Reading a nanobody interface on ferrous iron transport protein A

A tyrosine stands out on one strand of bacterial ferrous iron transport protein A, offering a binder both an aromatic ring and a hydroxyl. Nearby lie small alanines and glycines, aliphatic side chains and a few charges.

Target sequence: MAPIPLSEAPLHRPVIVAGYAGEDFAIERFRELGFTLGTVLVVRRRAPLGGSFEVECRGLRIGVRAEEAATIYVLIPNGNGSH

Starting nanobody sequence: QVQLQESGGGLEQPGGSLRLSCATSGVTISRLISGWYRQAPGKQRELVATFLSEGNKYYADFVEGRFTISRDNAKNTVYLQMNGLRPEDTAVYYCHAFRFFPGKPTVENYWGQGTQVTVSS

Predicted structure:
């Protein structure tokens, strides 16, 4: 319902970048990774021990540390309803 | 105190139009990310649209181009223009907004009390 950290996003579901809880320097890093506002991300994998995430962005799979994923906030679109 | 107040709901016929307004007080609306959710009886609240920035807006798939979200900073208000209304659009529509605080990893969420939209069959 409310935005959630990317680290809490469900696997294999598209989510929308909605903001950042961080410093301006960290925001610039996310923009360089392509995690800009409105961008669709899909979490494809969480490492079994919890340190990193594999995030698909514009067709590329990008490794993201758990602490980074916790600072990016996303909205979960409803789409055309549940499966 | 941040407060959101919706208005503009009502009864419409299929194909009709309504414009919902969300007047915001207690904060300059440009500091918020604002949007609309809806909840039909017996269903979960679902995202309708979000105004992320002037050049970036999100719409749920079911909107199908019929709704437009906009923001008027001078009036501290966000709008949802609803065209081509259908009976399945019948729901309570809630204004939602959120913001971040410097140096904090948390998000504050704000909700309006809702405005009823009813589309007769």

Every structure and binding effect here, however plausible, is computed rather than measured. Numbering runs sequentially along each chain, not by an antibody scheme. Mutations are always in the binder, and each variant is compared with the template, the best design so far.

Binder Tyr58 in CDR2 rests on the target's Ile16 and Pro77, while Phe100 in CDR3 covers target Gly19, Tyr20, Ala21 and Tyr73. Would Tyr58→Phe with Phe100→His help or hurt the interaction?

Prediction: Hurt, badly. No reliable complex emerges. A more polar ring may suit the patch beside target Tyr73 poorly, but there is no structure to separate the two mutations.

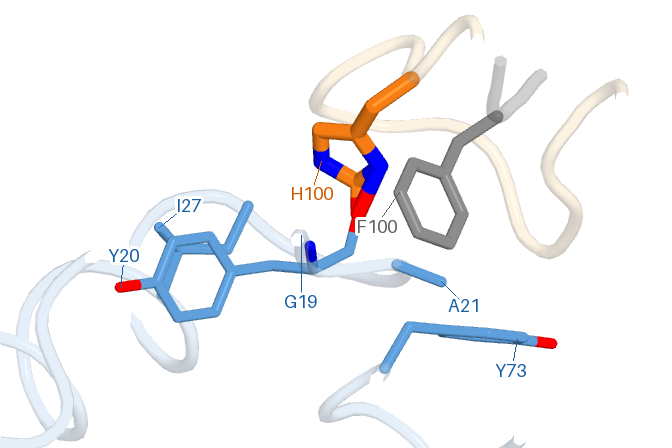
Phe100→His near target Gly19, Tyr20, Ala21 and Tyr73, with the old side chain gray, the new one orange and target residues blue. Here and below, any dashes link polar atoms that lie close in one sampled model; the text goes by what most predictions agree on, which may be fewer bonds.

Binder Asn56 in CDR2 hydrogen-bonds to the backbone of target Leu37, and Tyr58 lies against target Ile16 and Pro77. In the model, does Asn56→Phe with Tyr58→Phe tighten or loosen the complex?

Prediction: It loosens the complex. Phe58 keeps the tyrosine's partners, while Phe56 trades the hydrogen bond for contact with target Gly38. Extra bulk at 56 or the missing hydroxyl at 58 could be responsible.

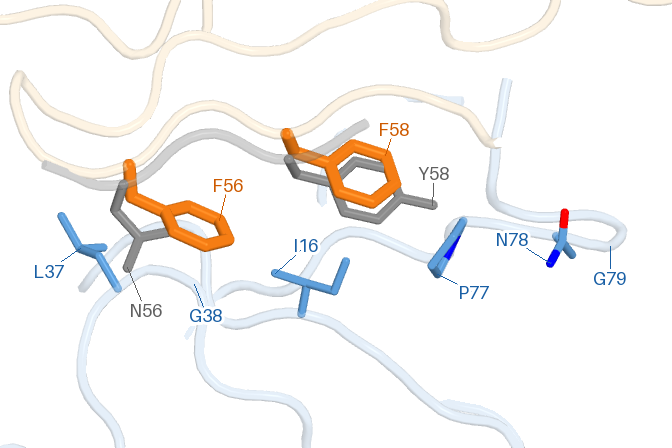
Asn56→Phe and Tyr58→Phe near target Ile16, Leu37, Gly38 and Pro77.

Binder Leu52 in CDR2 touches target Ala18, and Phe100 spans target Gly19 to Ala21 and Tyr73. Is the Leu52→Val, Phe100→Asp variant a stronger or weaker binder than the template?

Prediction: Much weaker. The nanobody shifts, and Val52 meets target Leu37 and Gly38 instead. Asp100 touches target Gly19 and hydrogen-bonds to the Tyr20 backbone but leaves Tyr73. Losing hydrophobic cover at both positions probably outweighs that bond.

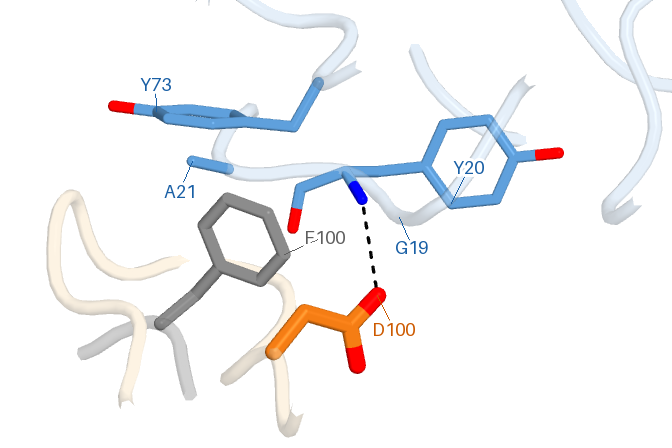
Phe100→Asp near target Gly19, Tyr20, Ala21 and Tyr73.

Binder Ile33 in CDR1 grazes target Ala18, and Thr50 in CDR2 sits against target Leu75. Would an Ile33→Trp, Thr50→Ile variant be preferred over the template?

Prediction: No, the template binds far better. The model finds no convincing placement for this variant. Both side chains grow, so crowding is a plausible cause.

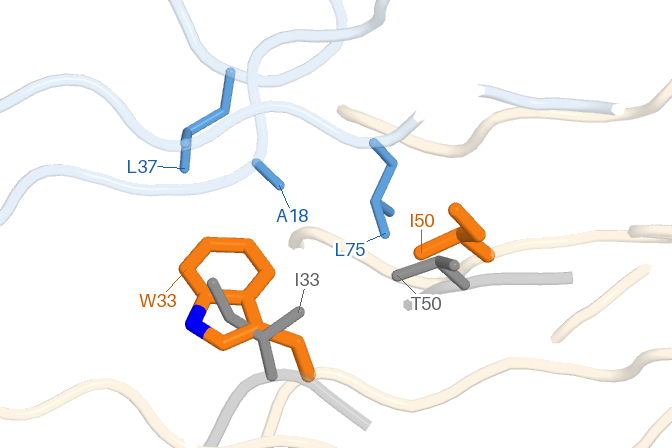
Ile33→Trp and Thr50→Ile near target Ala18, Leu37 and Leu75.

Binder Pro102 in CDR3 has no lasting contact with the target. Would Pro102→Arg help or hurt?

Prediction: Neither, really. The arginine also finds no steady partner, presumably leaving its charge in solvent. Binder Asn56 picks up packing against target Leu37 without evident benefit.

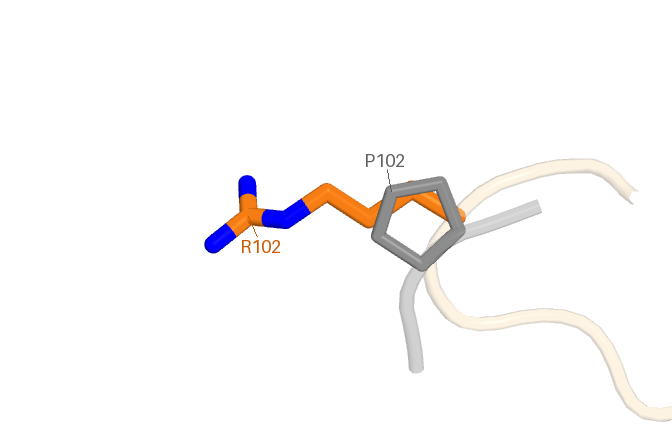
Pro102→Arg, with no target residue close enough to draw.

Binder Phe100 lies across target Gly19 to Ala21 and Tyr73, while Pro102 is free. Does Phe100→Val with Pro102→Arg tighten or loosen the modelled complex?

Prediction: It tightens the complex, and this variant becomes the template. Val100 retains target Ala21 and Tyr73, and Arg102 now forms a salt bridge with target Asp24, although binder Pro105 loses its backbone hydrogen bond to Tyr73. Since the arginine did nothing alone, the smaller valine may let the loop bring it within reach of the acid.

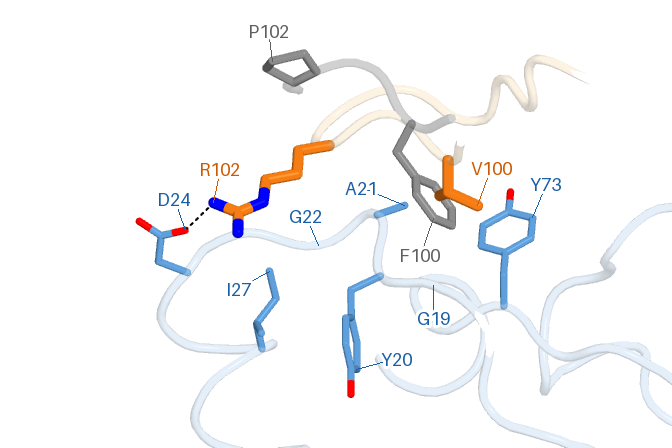
Phe100→Val and Pro102→Arg near target Ala21, Asp24 and Tyr73.

Binder Leu52 contacts target Ala18, and Phe98 in CDR3 contacts target Pro3, Ala18 and Leu75. Is the Leu52→Phe, Phe98→Leu variant stronger or weaker than the template?

Prediction: Much weaker. Phe52 moves onto target Ile16, Gly38 and Leu75, and Leu98 no longer reaches Leu75. The nanobody is displaced, with Val100 leaving target Ala21 and Tyr73. Redistributing bulk seems to spoil the fit of CDR3.

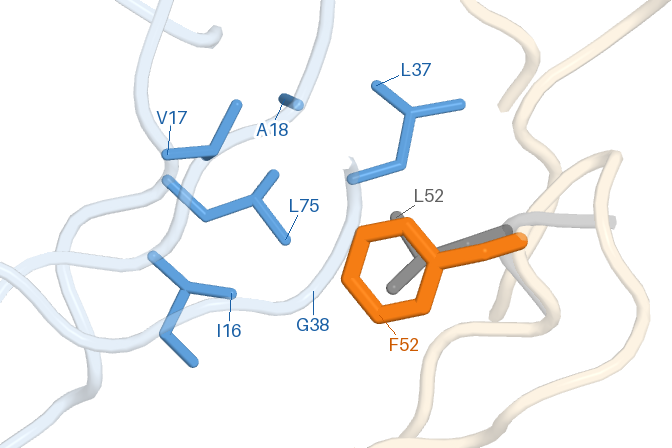
Leu52→Phe near target Ile16, Ala18, Gly38 and Leu75.

Binder Val100 nestles against target Ala21 and Tyr73. Would Val100→Ile be preferred over the template?

Prediction: Yes, it binds better and becomes the template. Ile100 also reaches target Gly19, while binder Arg102 and Pro105 settle against Ala21, and Pro105 against Tyr73. Binder Asn56 loses its hydrogen bond, and some packing on target Ala18 goes too. The extra carbon probably fills this shallow patch more completely while keeping valine's branched shape.

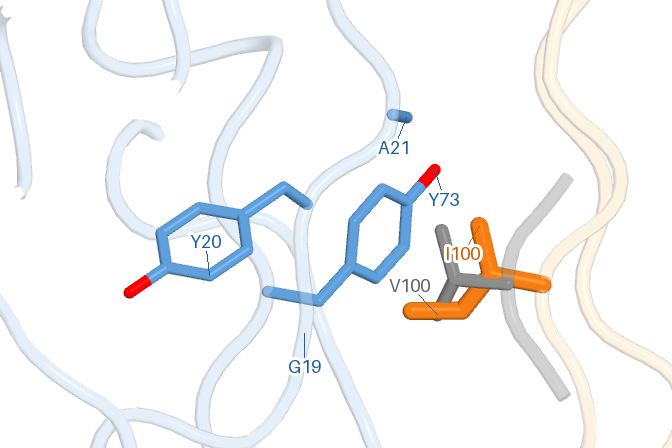
Val100→Ile near target Gly19, Tyr20, Ala21 and Tyr73.

In CDR3, binder His96 touches target Ala2 and Phe98 touches target Pro3. Would His96→Arg with Phe98→Val help or hurt?

Prediction: Hurt, considerably. Arg96 keeps Ala2 and adds packing and a backbone hydrogen bond at target Met1, and Val98 still meets Pro3. However, binder Leu47 and Thr50 lose target Leu75. New bonds at the target's chain end apparently cannot replace that hydrophobic packing.

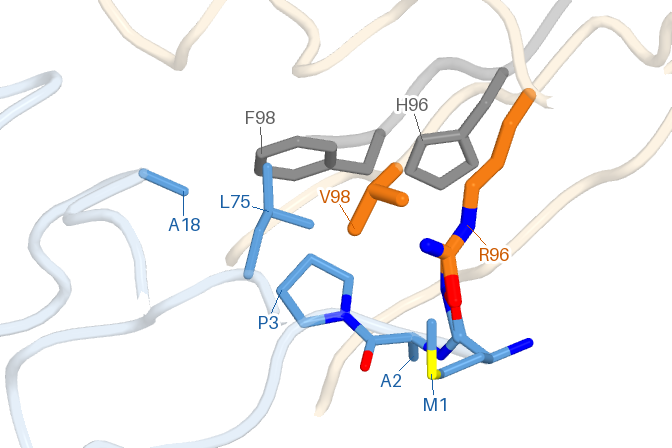
His96→Arg and Phe98→Val near target Met1, Ala2, Pro3 and Leu75.

Binder Ile33 only brushes target Ala18, while Val107 in CDR3 meets target Pro3 and Tyr73. Does Ile33→Val with Val107→Pro tighten or loosen the modelled complex?

Prediction: It loosens the complex. Both new residues keep the old contacts, and binder Glu54 gains a salt bridge with target Arg31. Yet binder Arg102 and Pro105 lift off target Ala21, and Pro105 off Tyr73, perhaps because the added proline reshapes the loop.

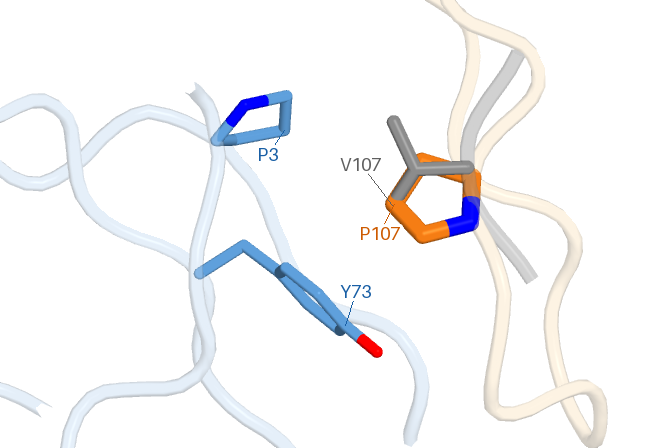
Val107→Pro near target Pro3 and Tyr73.

Binder Ile100 covers target Gly19, Ala21 and Tyr73. Is the Ile100→Pro variant stronger or weaker than the template?

Prediction: Much weaker. Pro100 keeps Ala21 and Tyr73 but not Gly19. The nanobody shifts, and its Thr50 and Asn56 lose target Leu75 and Leu37, respectively. Valine also missed Gly19 at far less cost, so proline's constrained backbone is the likelier problem.

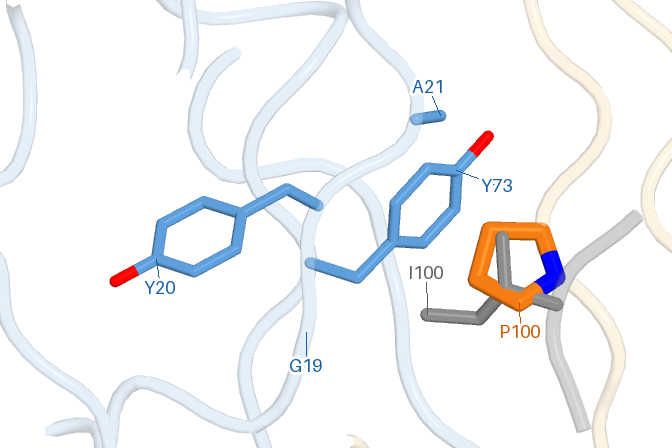
Ile100→Pro near target Gly19, Ala21 and Tyr73.

Binder Phe98 rests on target Pro3, and Val107 on Pro3 and Tyr73. Would a Phe98→Ile, Val107→Asn variant be preferred over the template?

Prediction: No, the template binds far better. Ile98 holds Pro3, but Asn107 leaves both partners for target Ala2. The binder repositions, with Ile100 losing target Gly19 and Ala21. A smaller residue at 98 and a polar one at 107 may together undermine the loop's hydrophobic support.

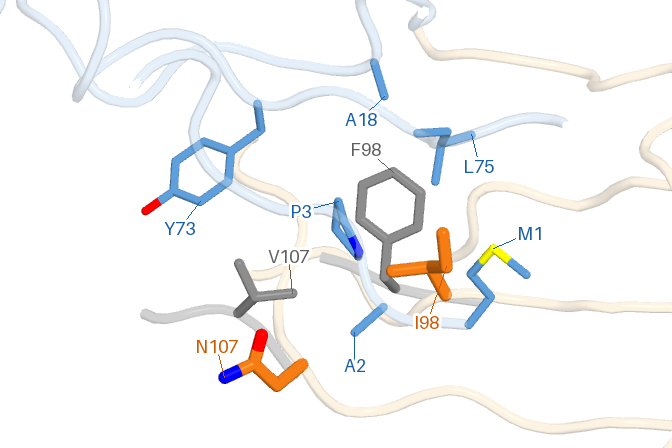
Phe98→Ile and Val107→Asn near target Ala2, Pro3 and Tyr73.

Binder Ser53 in CDR2 skims target Leu37. Arg102 leans on target Ala21, hydrogen-bonds to the Gly22 backbone and pairs with Asp24. Would Ser53→Ala with Arg102→Asn help or hurt?

Prediction: Hurt, greatly. Ala53 remains marginal, while Asn102 holds nothing steadily, and packing on target Leu75 and Ala21 erodes elsewhere. A short, neutral amide probably cannot replace arginine's reach and charge, though Ala53 may contribute.

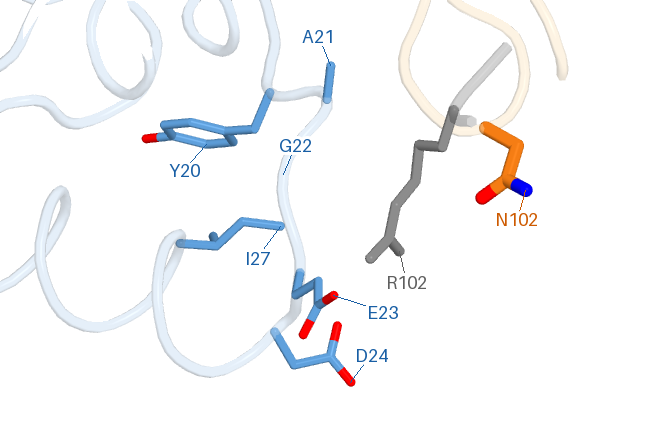
Arg102→Asn near target Ala21, Gly22 and Asp24.

Binder Tyr58 lies on target Ile16 and Pro77, and Phe98 on target Pro3. Does Tyr58→Ala with Phe98→Tyr tighten or loosen the modelled complex?

Prediction: It loosens it severely, leaving no dependable binding arrangement. Alanine removes a broad packing surface, and tyrosine brings a hydroxyl into nonpolar surroundings. Either could be costly.

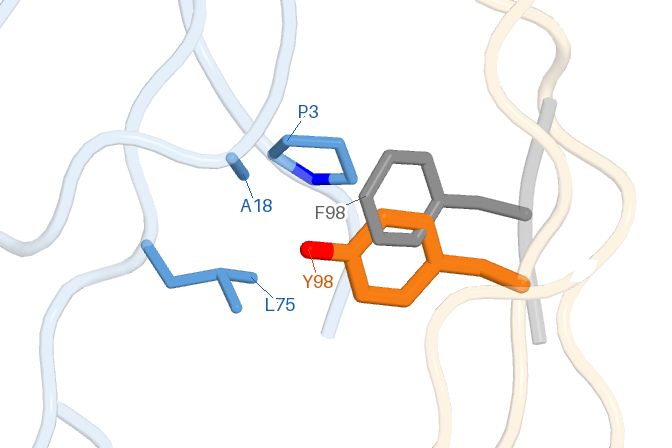
Phe98→Tyr near target Pro3, Ala18 and Leu75.

Binder Tyr58 contacts target Ile16 and Pro77, while Val107 contacts target Pro3 and Tyr73. Is the Tyr58→Met, Val107→Phe variant stronger or weaker than the template?

Prediction: Weaker. Met58 keeps Ile16 but swaps Pro77 for Leu75, and Phe107 keeps only Tyr73. The nanobody moves, its Ser53 hydrogen-bonding to the backbone of target Ala18 while Leu47 and Thr50 lose Leu75. Hydrophobicity alone seems insufficient when the shapes change.

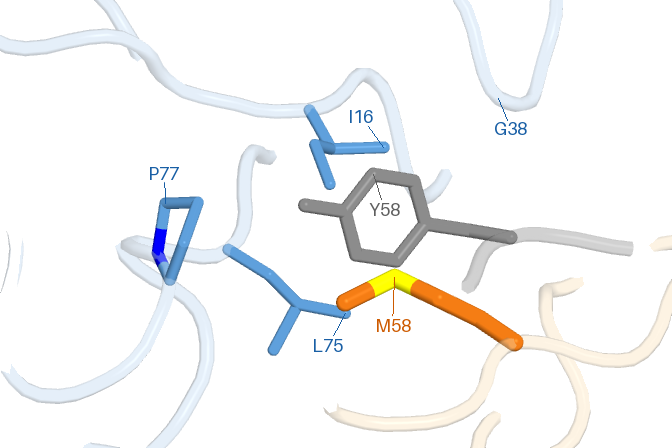
Tyr58→Met near target Ile16, Leu75 and Pro77.

Binder Asn56 now simply packs against target Leu37, and Pro105 in CDR3 against target Ala21 and Tyr73. Would an Asn56→Val, Pro105→Asn variant be preferred over the template?

Prediction: Yes, it binds better and becomes the template. Val56 gives Leu37 a nonpolar partner. Asn105 keeps Ala21 and hydrogen-bonds to the backbone of target Ala70, and also to Tyr73 through both main chain and side chain. Binder Glu54 pairs with target Arg31, as it did in some weaker variants. Both mutations appear to match their surroundings, so neither can claim the gain alone.

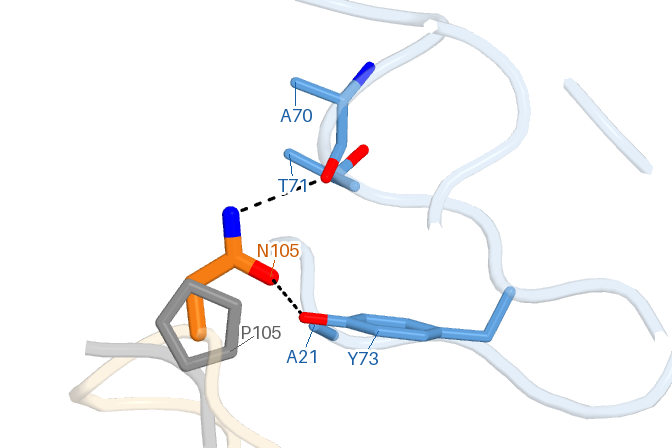
Pro105→Asn near target Ala21, Ala70, Thr71 and Tyr73.

Binder Leu52 spans target Ala18 and Leu37. Would Leu52→Thr help or hurt?

Prediction: Hurt, by a wide margin. Thr52 retains only Leu37, which binder Glu54 now also touches. Valine and phenylalanine at this position lost Ala18 too, suggesting that leucine's particular length and shape suit the gap.

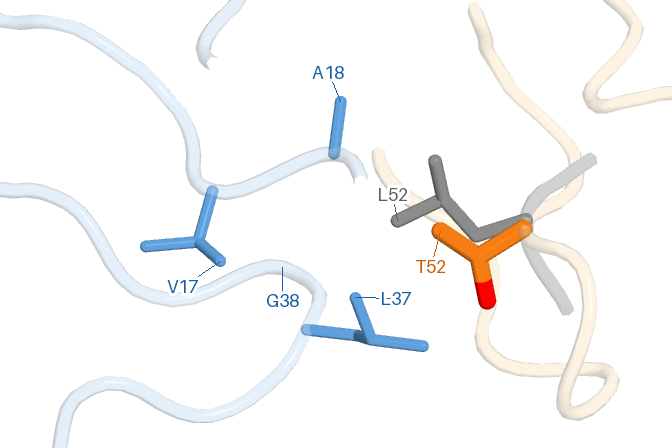
Leu52→Thr near target Ala18, Leu37 and Gly38.

Binder Lys57 in CDR2 makes no persistent target contact. Does Lys57→Ile tighten or loosen the modelled complex?

Prediction: Neither; the complex is essentially unchanged, and the template stays. Ile57 is equally uninvolved, probably because this side chain faces away from the target.

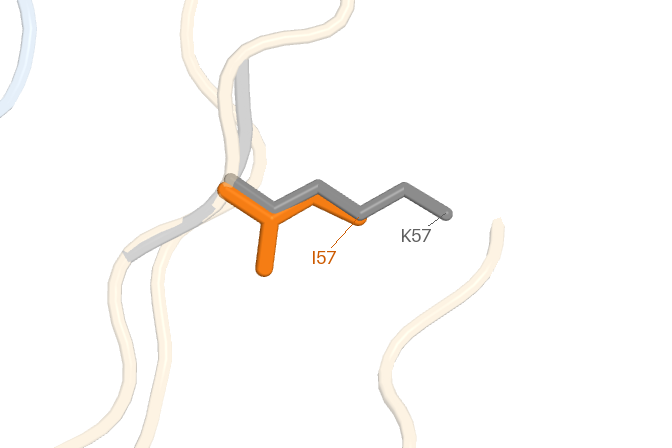
Lys57→Ile, with no target residue near enough to show.

The best design overall carries Asn56→Val, Phe100→Ile, Pro102→Arg and Pro105→Asn. It is predicted to bind far better than the starting nanobody, with a confidently modelled interface.

Final sequence: QVQLQESGGGLEQPGGSLRLSCATSGVTISRLISGWYRQAPGKQRELVATFLSEGVKYYADFVEGRFTISRDNAKNTVYLQMNGLRPEDTAVYYCHAFRIFRGKNTVENYWGQGTQVTVSS

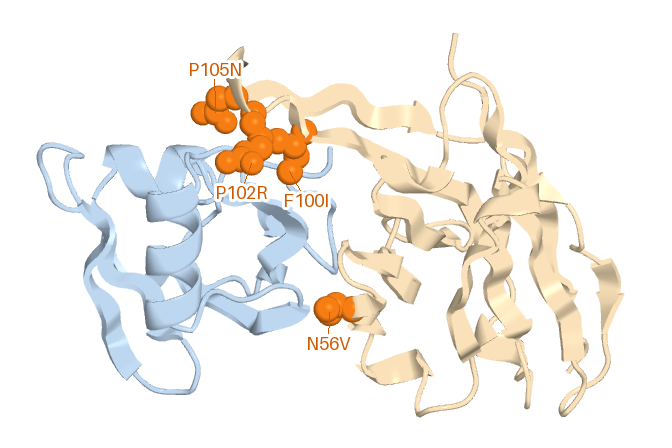
The whole final complex, with the target pale blue, the binder pale orange and side chains that differ from the start as orange spheres.

For this target, the predictions favor a CDR3 fitted closely around its Ala21 and Tyr73. Binder position 100 does best with a branched aliphatic side chain, especially isoleucine. In that setting, a long, positive arginine at 102 reaches target Asp24, and asparagine at 105 supplies hydrogen bonds to target Ala70 and Tyr73. Binder Phe98 and Val107 provide nonpolar cover for target Pro3.

The neighboring surface favors closely sized packing: binder Leu52 across target Ala18 and Leu37, Val56 on Leu37, Tyr58 on Ile16, and Leu47 and Thr50 on Leu75. Support for Leu52 is direct, whereas the preferences at 50, 56, 58, 98, 105 and 107 rest on paired mutations.

The predictions argue against proline at 100 and threonine at 52 and, less directly, against polar residues at 100, replacing Phe98, shortening Arg102 or enlarging 33 and 50 together. New hydrogen bonds or salt bridges offer little when packing on target Ala21, Tyr73 or Leu75 is lost along the way.